Antibody Fv substitutions against an HNH endonuclease family protein

A helical tyrosine, with an acidic residue on either side of it, is the landmark of this site on an HNH endonuclease family protein from Gammaproteobacteria. Around it lie charged helices and loops bearing leucine and valine. All structures and binding outcomes here are computational estimates, and none comes from a measurement.

Target sequence: MNTRHELLMKQSTSAIDTAGNQCAVYRGRWLDPYTGKTFYEARQVDIDHLVPLRWAWDRGADQWSKAKRVQFANDEVNLFAVQASVNRQKGASGALEWLPPSKSFHCQYVARFTRVVKSYGLVLSDYEQQKFRELEEQKCRG

Starting Fv: VH: QVQLQESGPGLVKPSQTLSLTCSFSGFSLSAIDSQVGWIRQPSGKGLEWLAYIDWFDRKYYNPSLKSRLTISKDTSKNQVSLKITSVTAADTAVYFCARAKLGRFDYWGQGTLVTVSS VL: DIQMTQSTSSLSASVGDRVTITCRASQRISNNLAWYQQKPGKAVKLLIYYTKRLQSGVPSRFSGSGSGTDYTLTISSLQQEDFATYFCQQYYKPPLTFGQGTKLEIK

Predicted complex (target, then binder):
């Protein structure tokens, strides 16, 4: 199980500062791809699930083993350090419901979203499959 | 707060074009999470989906009516319009517009009755 | 097209009763199922989506269950305001289709 602090340590692009008990990260360097901004204080960022756990629950994750759910929750391909306020705006939304503020990240966001969905065998309706193909084509075309 | 309201002619003669407008507030069609659809209900009958339009201007129509339907949006006015050509008495119904989220309809207007009669 | 069947067209019940309304899809719809409430002169209201997710503002006495082709809406303790017609709807694929409705009447 990766904790918030373990993930912040892994994702910092600079040396990190810890709290006096040496257990909590409070400074580092995180480039937030959702906004394009760099943050240096841990309280400014959250660890976001690209494909949210609740979103996945509706699409087959409710049938997963405990081990698979733990893998999904901790899989780094599904995790970003992002601005806390933007993460709260996203909530449990999928890519057909919310896109990050940085338009230049939209293609990668949609492509990574659909890759995680496929790799975990999450079940999309025919309607959703068509919408994801259309969205990826639009955002990645050029 | 999300609100939608239908407006239409009330009475339309057979063979004419029925035009409906949905005016809404509390959301924008430029946002990815918001789409608008049309559903109708003939008197004493069930609900029939007609069309929906999304933020990217993708249009989805009920195949049974597709040749007669045109959906469009005006994002600057927060309006969605539906046209039905060559109407008959079978098109008499209450017409609803509703906000769609991936094929489900989370907020509905109160509906507008359209009667097709000579 | 996916047909949605609500085999019971009307139910009679009393305030406080537990009520179950059923809906069957003609094929598997992978939990892409919504429940709506319709009262005369009022806007249609979404109650439940993804089979069991409660729409914001809907009382917790409403719940949904089911999988595959068979789905249910349950009202755990019927209130006066719950007398209405209830529709299921699939949104697995177009055309989007609704059940015929179940009218819940006061006994």
């Amino acid at each position: 199980m990766n904790t918030r602090h373990e993930l912040l340590m892994k994702q910092s692009t600079s040396a990190i500062d810890t709290a006096g008990n040496q257990c909590a990260v409070y400074r580092g360097r995180w480039l937030d791809p959702y906004t394009g901004k760099t943050f240096y204080e841990a309280r400014q960022v959250d660890i976001d699930h690209l494909v949210p756990l609740r979103w996945a629950w509706d699409r087959g994750a409710d049938q997963w083993s405990k081990a698979k759910r733990v893998q999904f929750a901790n899989d780094e391909v599904n995790l970003f350090a992002v601005q806390a306020s933007v993460n709260r705006q996203k909530g449990a939304s999928g890519a057909l419901e919310w896109l990050p503020p940085s338009k230049s990240f939209h293609c990668q966001y949609v492509a990574r979203f659909t890759r995680v969905v496929k790799s975990y065998g999450l079940v999309l309706s025919d309607y959703e499959q068509q919408k994801f193909r259309e969205l990826e084509e639009q955002k990645c075309r050029g | 707060q999300v609100q939608l309201q239908e407006s239409g002619p009330g009475l339309v003669k057979p063979s004419q074009t029925l035009s409906l407008t949905c005016s809404f507030s509390g959301f924008s069609l430029s946002a990815i999470d918001s789409q608008v659809g049309w559903i109708r209900q003939p008197s004493g009958k069930g609900l029939e989906w007609l069309a929906y339009i999304d933020w990217f201007d993708r249009k989805y129509y009920n195949p049974s009516l597709k040749s007669r339907l045109t959906i469009s949006k005006d994002t600057s006015k927060n309006q969605v319009s539906l046209k039905i050509t060559s109407v008959t008495a079978a098109d008499t119904a209450v017409y609803f517009c509703a906000r769609a989220k991936l094929g489900r309809f989370d907020y509905w207007g109160q509906g507008t009755l359209v009667t097709v009669s000579s | 097209d996916i047909q949605m069947t609500q085999s019971t067209s009307s139910l009679s019940a009393s305030v406080g009763d537990r009520v179950t309304i059923t809906c069957r899809a003609s094929q598997r719809i992978s939990n892409n199922l919504a429940w709506y409430q319709q009262k005369p002169g009022k806007a249609v209201k979404l109650l439940i989506y993804y089979t069991k997710r409660l729409q914001s503002g809907v009382p917790s006495r409403f719940s949904g269950s089911g999988s595959g082709t068979d789905y249910t809406l349950t009202i755990s303790s019927l209130q006066q305001e719950d007398f209405a017609t209830y529709f299921c709807q699939q949104y697995y694929k177009p055309p989007l289709t609704f059940g015929q409705g179940t009218k819940l009447e006061i006994k």

Binder residues are marked VH (heavy chain) or VL (light chain), and residues without that mark belong to the target. Numbering runs sequentially along each chain and follows no antibody scheme. Each design is built on the baseline, the best Fv so far, and compared with it.

1. What does VH D33→K do in CDR-H1? Prediction: Computed binding goes down sharply. The aspartate only grazes target L96 and E97, and with lysine the Fv cannot be placed reliably on the target. A positive charge near E97 looks attractive on paper, so the old contacts do not explain the loss. The long, charged side chain may fit poorly beside this loop. The starting Fv remains the baseline.

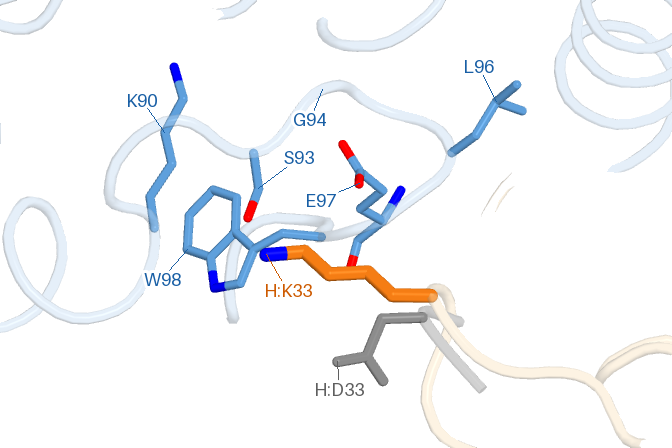
VH D33→K is overlaid on the baseline pose near target L96, E97 and W98, with the old side chain gray, the new one orange and target residues blue. Dashes in these pictures mark polar contacts in a single prediction; a bond that most other predictions lack is treated as absent in the text.

2. How does VL Y50→D fare in CDR-L2? Prediction: The design comes out far behind and is set aside. The tyrosine rests against target D58 and R59 and hydrogen-bonds to R59 and E128, while the aspartate version yields no trustworthy model of the complex. Aspartate could in principle pair with R59, but losing the ring and bringing negative charge toward D58 and E128 probably cost more.

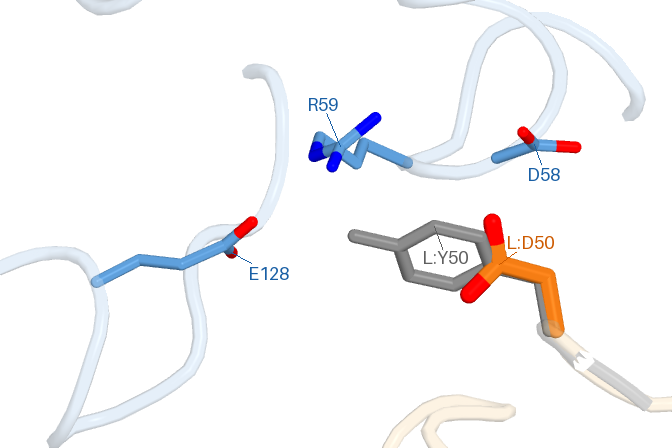
VL Y50→D is overlaid on the baseline pose beside target D58, R59 and E128.

3. What follows from VH R58→D in CDR-H2? Prediction: Computed binding goes up by a large margin. The arginine lies against target E134 and forms a salt bridge with it. Aspartate bridges to K131 instead, despite sitting near the like charge of E134. Target Y127 also gains packing from VH Q35 and VH Y60 and a hydrogen bond from VH D54. The shorter side chain may let the heavy chain settle more closely around that tyrosine. This design becomes the baseline.

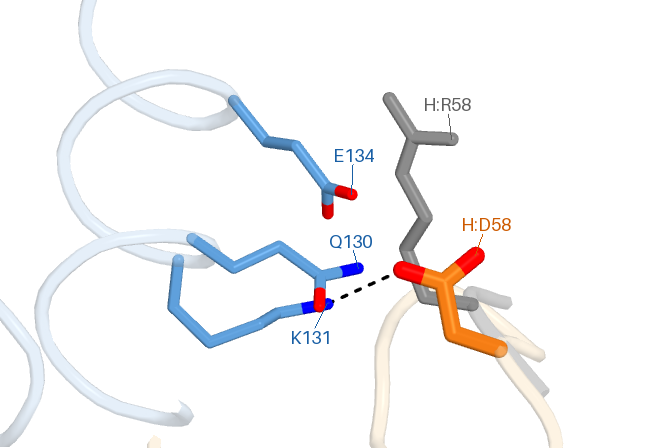
VH R58→D is shown with target Q130, K131 and E134.

4. What happens when VH F56→L and VH D58→N are combined in CDR-H2? Prediction: The predicted effect is strongly negative, and neither is kept. Leucine only brushes target Q138, where phenylalanine makes fuller contact. Asparagine trades the K131 salt bridge for a hydrogen bond to E134, while VH D54 loses its bond to Y127 and comes near the negative charge of E134. The missing salt bridge is a plausible cause, but the two substitutions cannot be judged separately.

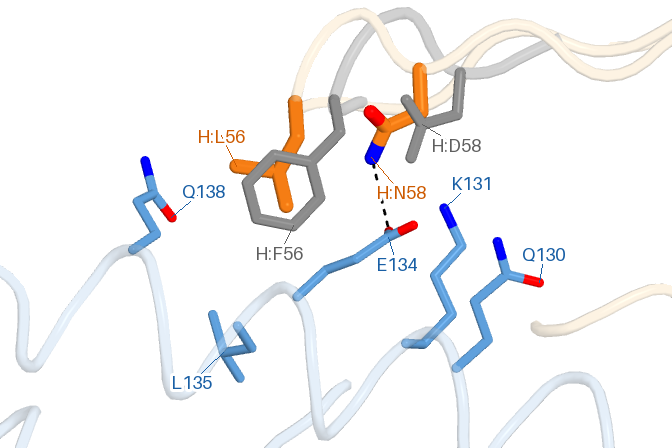
VH F56→L and VH D58→N appear with target K131, E134 and Q138.

5. What is the effect of VL R53→K in CDR-L2? Prediction: Computed binding goes down steeply. Although close to the positive target R54, the arginine lies against D58 and forms a salt bridge with it. Lysine keeps the charge, yet no dependable binding arrangement emerges. This suggests that the reach and flat, hydrogen-bonding guanidinium group of arginine matter too. The baseline stands.

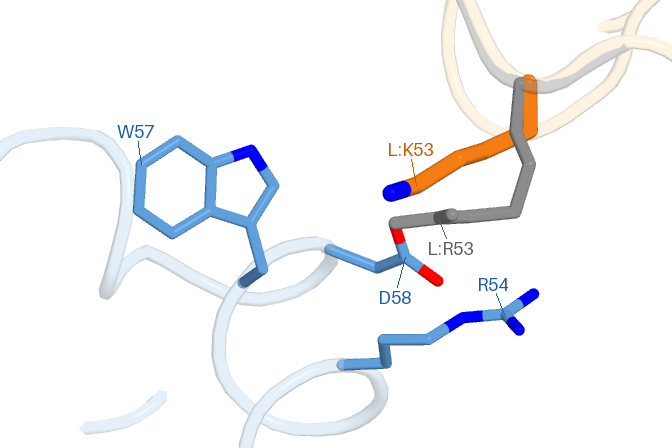
VL R53→K is superimposed on the baseline pose near target R54, W57 and D58.

6. How do VH W55→I in CDR-H2 and VL R53→Y in CDR-L2 fare together? Prediction: The pair comes out far behind and is dropped. In the baseline, the tryptophan makes only glancing contact with target L96 and Y127, while the arginine pairs with D58. The new complex is too uncertain for its contacts to be read. Tyrosine cannot supply that salt bridge, a likely cost given the sensitivity seen in design 5, though isoleucine may contribute.

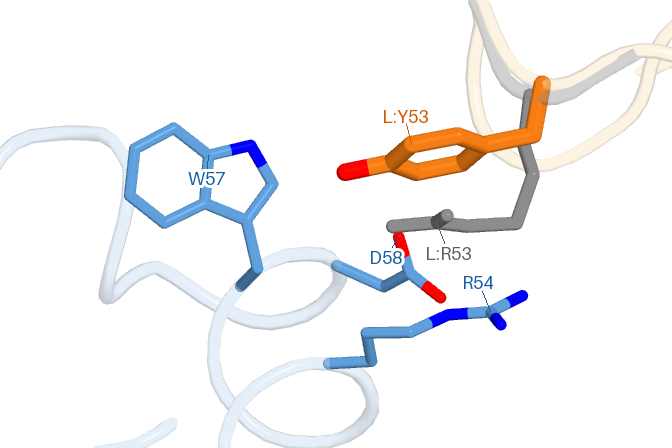
VL R53→Y is laid onto the baseline pose beside target R54, W57 and D58.

7. What does VH W55→A do by itself? Prediction: The predicted effect is positive. Tryptophan skims target L96 and Y127, and alanine has no lasting contact at all. Elsewhere, VH I32 gains a backbone hydrogen bond to Y127, and VL N31 gains a hydrogen bond to D62. Against that, VH D33 approaches the like charge of E97, and contacts disappear between VH I32 and L99, VH F56 and Q138, and VH Y60 and K131. Removing a bulky, little-used ring seems to let the interface reseat. This design is the new baseline.

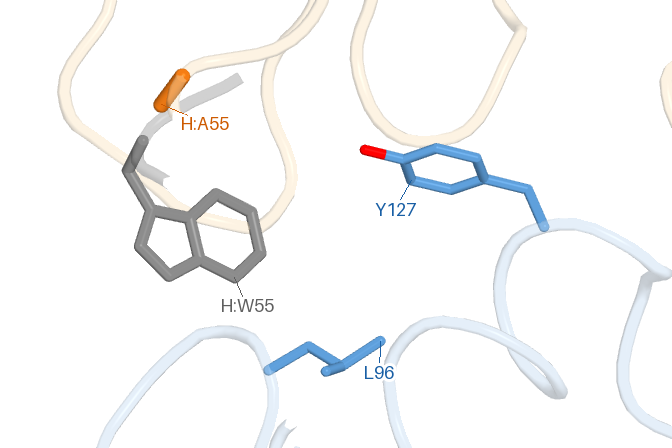
VH W55→A is shown with target L96 and Y127.

8. Where does VL P94→G in CDR-L3 lead? Prediction: Computed binding stays about level. Proline sits against target D126, whereas glycine makes a backbone hydrogen bond to Y127. VL L96 gains packing on Y127 and VL Y50 bonds to E128, but Y127 loses its hydrogen bond with VH I32 and its contacts with VH Q35. Gains and losses appear to cancel, and the baseline keeps proline.

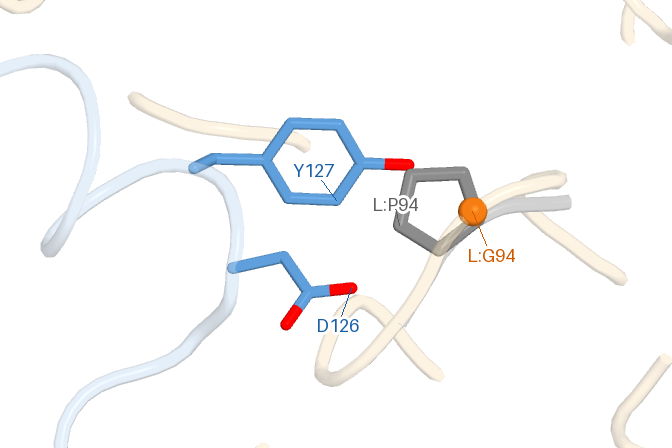
VL P94→G appears beside target D126 and Y127.

9. What comes of pairing VL Y50→E in CDR-L2 with VL K93→W in CDR-L3? Prediction: The predicted effect is large and negative. In the baseline, the tyrosine contacts target D58 and R59, and the lysine lies along D126. The altered Fv finds no convincing position on the target. An acid in place of the tyrosine echoes design 2, but a bulky, neutral tryptophan beside D126 could also hurt. Neither substitution goes forward.

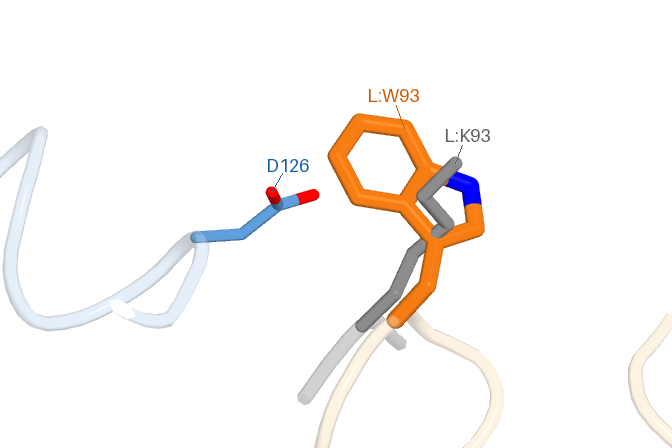
VL K93→W is overlaid on the baseline pose next to target D126.

10. How does the Fv respond to VL Y50→N in CDR-L2 with VL Y92→N in CDR-L3? Prediction: Computed binding goes down. VL N50 touches and hydrogen-bonds to target D58 but gives up R59. VL N92 keeps the backbone-to-backbone hydrogen bond with D126, which needs no ring, but loses the packing on V123 and S125. VH L102 also parts from E128. Lost aromatic surface is a likely cause, with each position's share unknown. Both tyrosines stay.

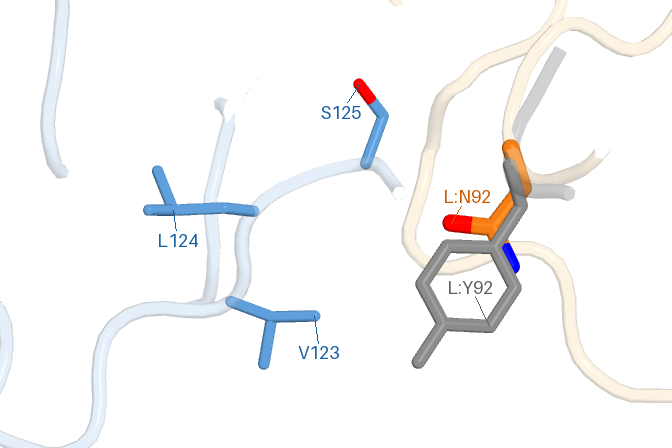
VL Y92→N is shown with target V123, L124 and S125.

11. What do VH D33→V in CDR-H1 and VL N32→F in CDR-L1 do together? Prediction: The design comes out ahead. Valine keeps the aspartate's packing against target L96 and E97 without placing a negative charge by E97. Phenylalanine spreads across V123, L124 and S125, where asparagine scarcely reaches S125. VL N31 adds a hydrogen bond to the backbone of target D58, while VH I32 leaves L135. Less repulsion and better loop coverage may both help, so neither substitution takes sole credit. Both enter the baseline.

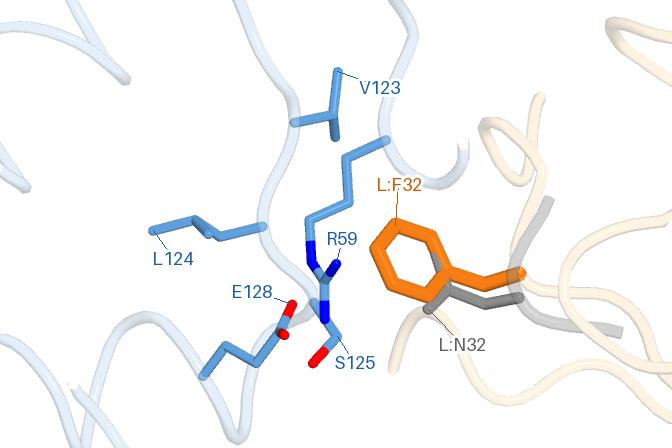
VL N32→F appears with target V123, L124 and S125, along with R59 and E128.

12. What results from VH Y52→M in CDR-H2 with VL N31→G in CDR-L1? Prediction: The predicted effect is roughly neutral. Methionine takes over the tyrosine's packing against target Y127, while glycine forfeits the hydrogen bonds to D62 and the D58 backbone. VH Q35 loses its Y127 contacts, and VH D54 its hydrogen bond there. New hydrogen bonds from VH D58 to Q130 and VL Y50 to E128, plus VH I32 packing on L135, may compensate. The baseline is unchanged.

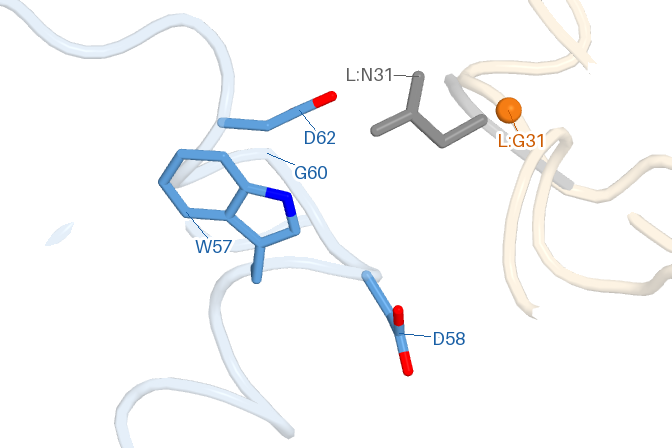
VL N31→G is shown near target D58, G60 and D62.

13. How does VH Q35→E fare in CDR-H1? Prediction: It comes out far behind and is not kept. Glutamate touches and hydrogen-bonds to target Y127 just as glutamine does, so the local contacts offer no explanation. Farther away, VL N31 loses its hydrogen bonds and VL Y92 leaves V123, while VH I32 reaches L99. One possibility is that a charge is costly to shield from water beside the target's aromatic ring.

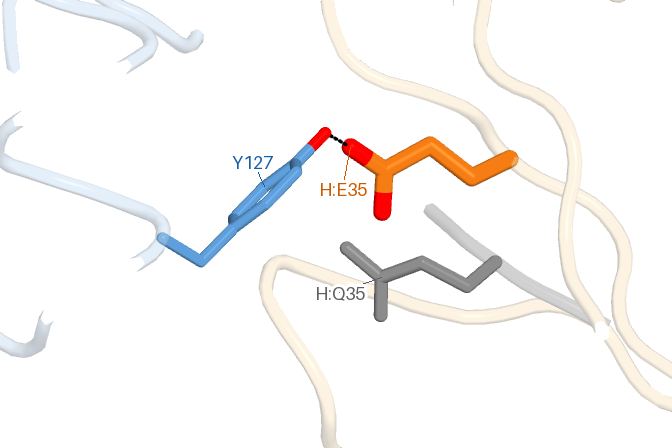
VH Q35→E appears next to target Y127.

14. What happens with VH D54→F in CDR-H2? Prediction: Computed binding goes down sharply, so aspartate stays. It touches and hydrogen-bonds to target Y127 and forms a salt bridge with K131, whereas phenylalanine offers both residues only packing. VH Q35 also loses Y127, and VH L102 replaces VH I32 against L96. Design 12 tolerates similar losses at Y127, which points to the missing salt bridge or the added bulk as the likelier cause.

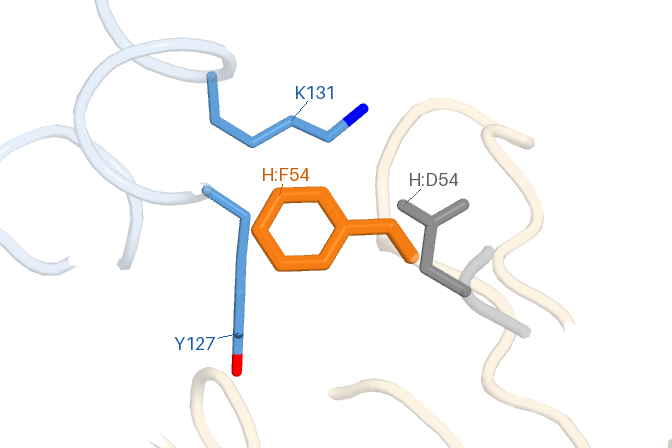
VH D54→F is shown with target Y127 and K131.

Design 11 is the best overall, coming out far ahead of the starting Fv in the prediction, with a confidently modelled interface. It carries VH D33→V, VH W55→A, VH R58→D and VL N32→F.

Final Fv: VH: QVQLQESGPGLVKPSQTLSLTCSFSGFSLSAIVSQVGWIRQPSGKGLEWLAYIDAFDDKYYNPSLKSRLTISKDTSKNQVSLKITSVTAADTAVYFCARAKLGRFDYWGQGTLVTVSS VL: DIQMTQSTSSLSASVGDRVTITCRASQRISNFLAWYQQKPGKAVKLLIYYTKRLQSGVPSRFSGSGSGTDYTLTISSLQQEDFATYFCQQYYKPPLTFGQGTKLEIK

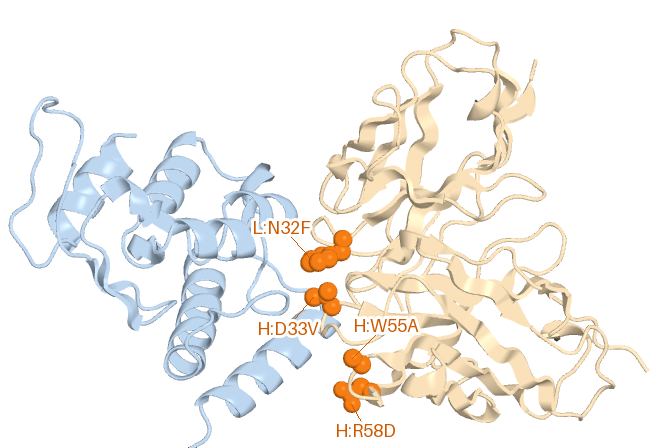
The whole final complex shows the target in pale blue and the binder in pale orange, with side chains that differ from the start as orange spheres.

The predictions favor a binder that surrounds target Y127, with packing from VH Y52, VH Y60 and VH L102, a neutral amide at VH 35 and a backbone hydrogen bond from VH I32. Next to it, they favor short acidic side chains at VH 54 and VH 58, both paired with K131. Alanine suits VH 55. In combination, a compact nonpolar residue at VH 33 suits L96 and E97, and an aromatic one at VL 32 suits the loop from V123 to S125. The light chain also does best with tyrosine at VL 50 against D58 and R59, arginine at VL 53 for D58, and probably a ring at VL 92, whose backbone bonds to D126.

The predictions disfavor lysine at VH 33 or VL 53, arginine at VH 58, phenylalanine at VH 54, and acids at VH 35 or VL 50. On this surface, a nearby opposite charge is not enough to raise computed binding: the length and shape of the side chain appear to count as well.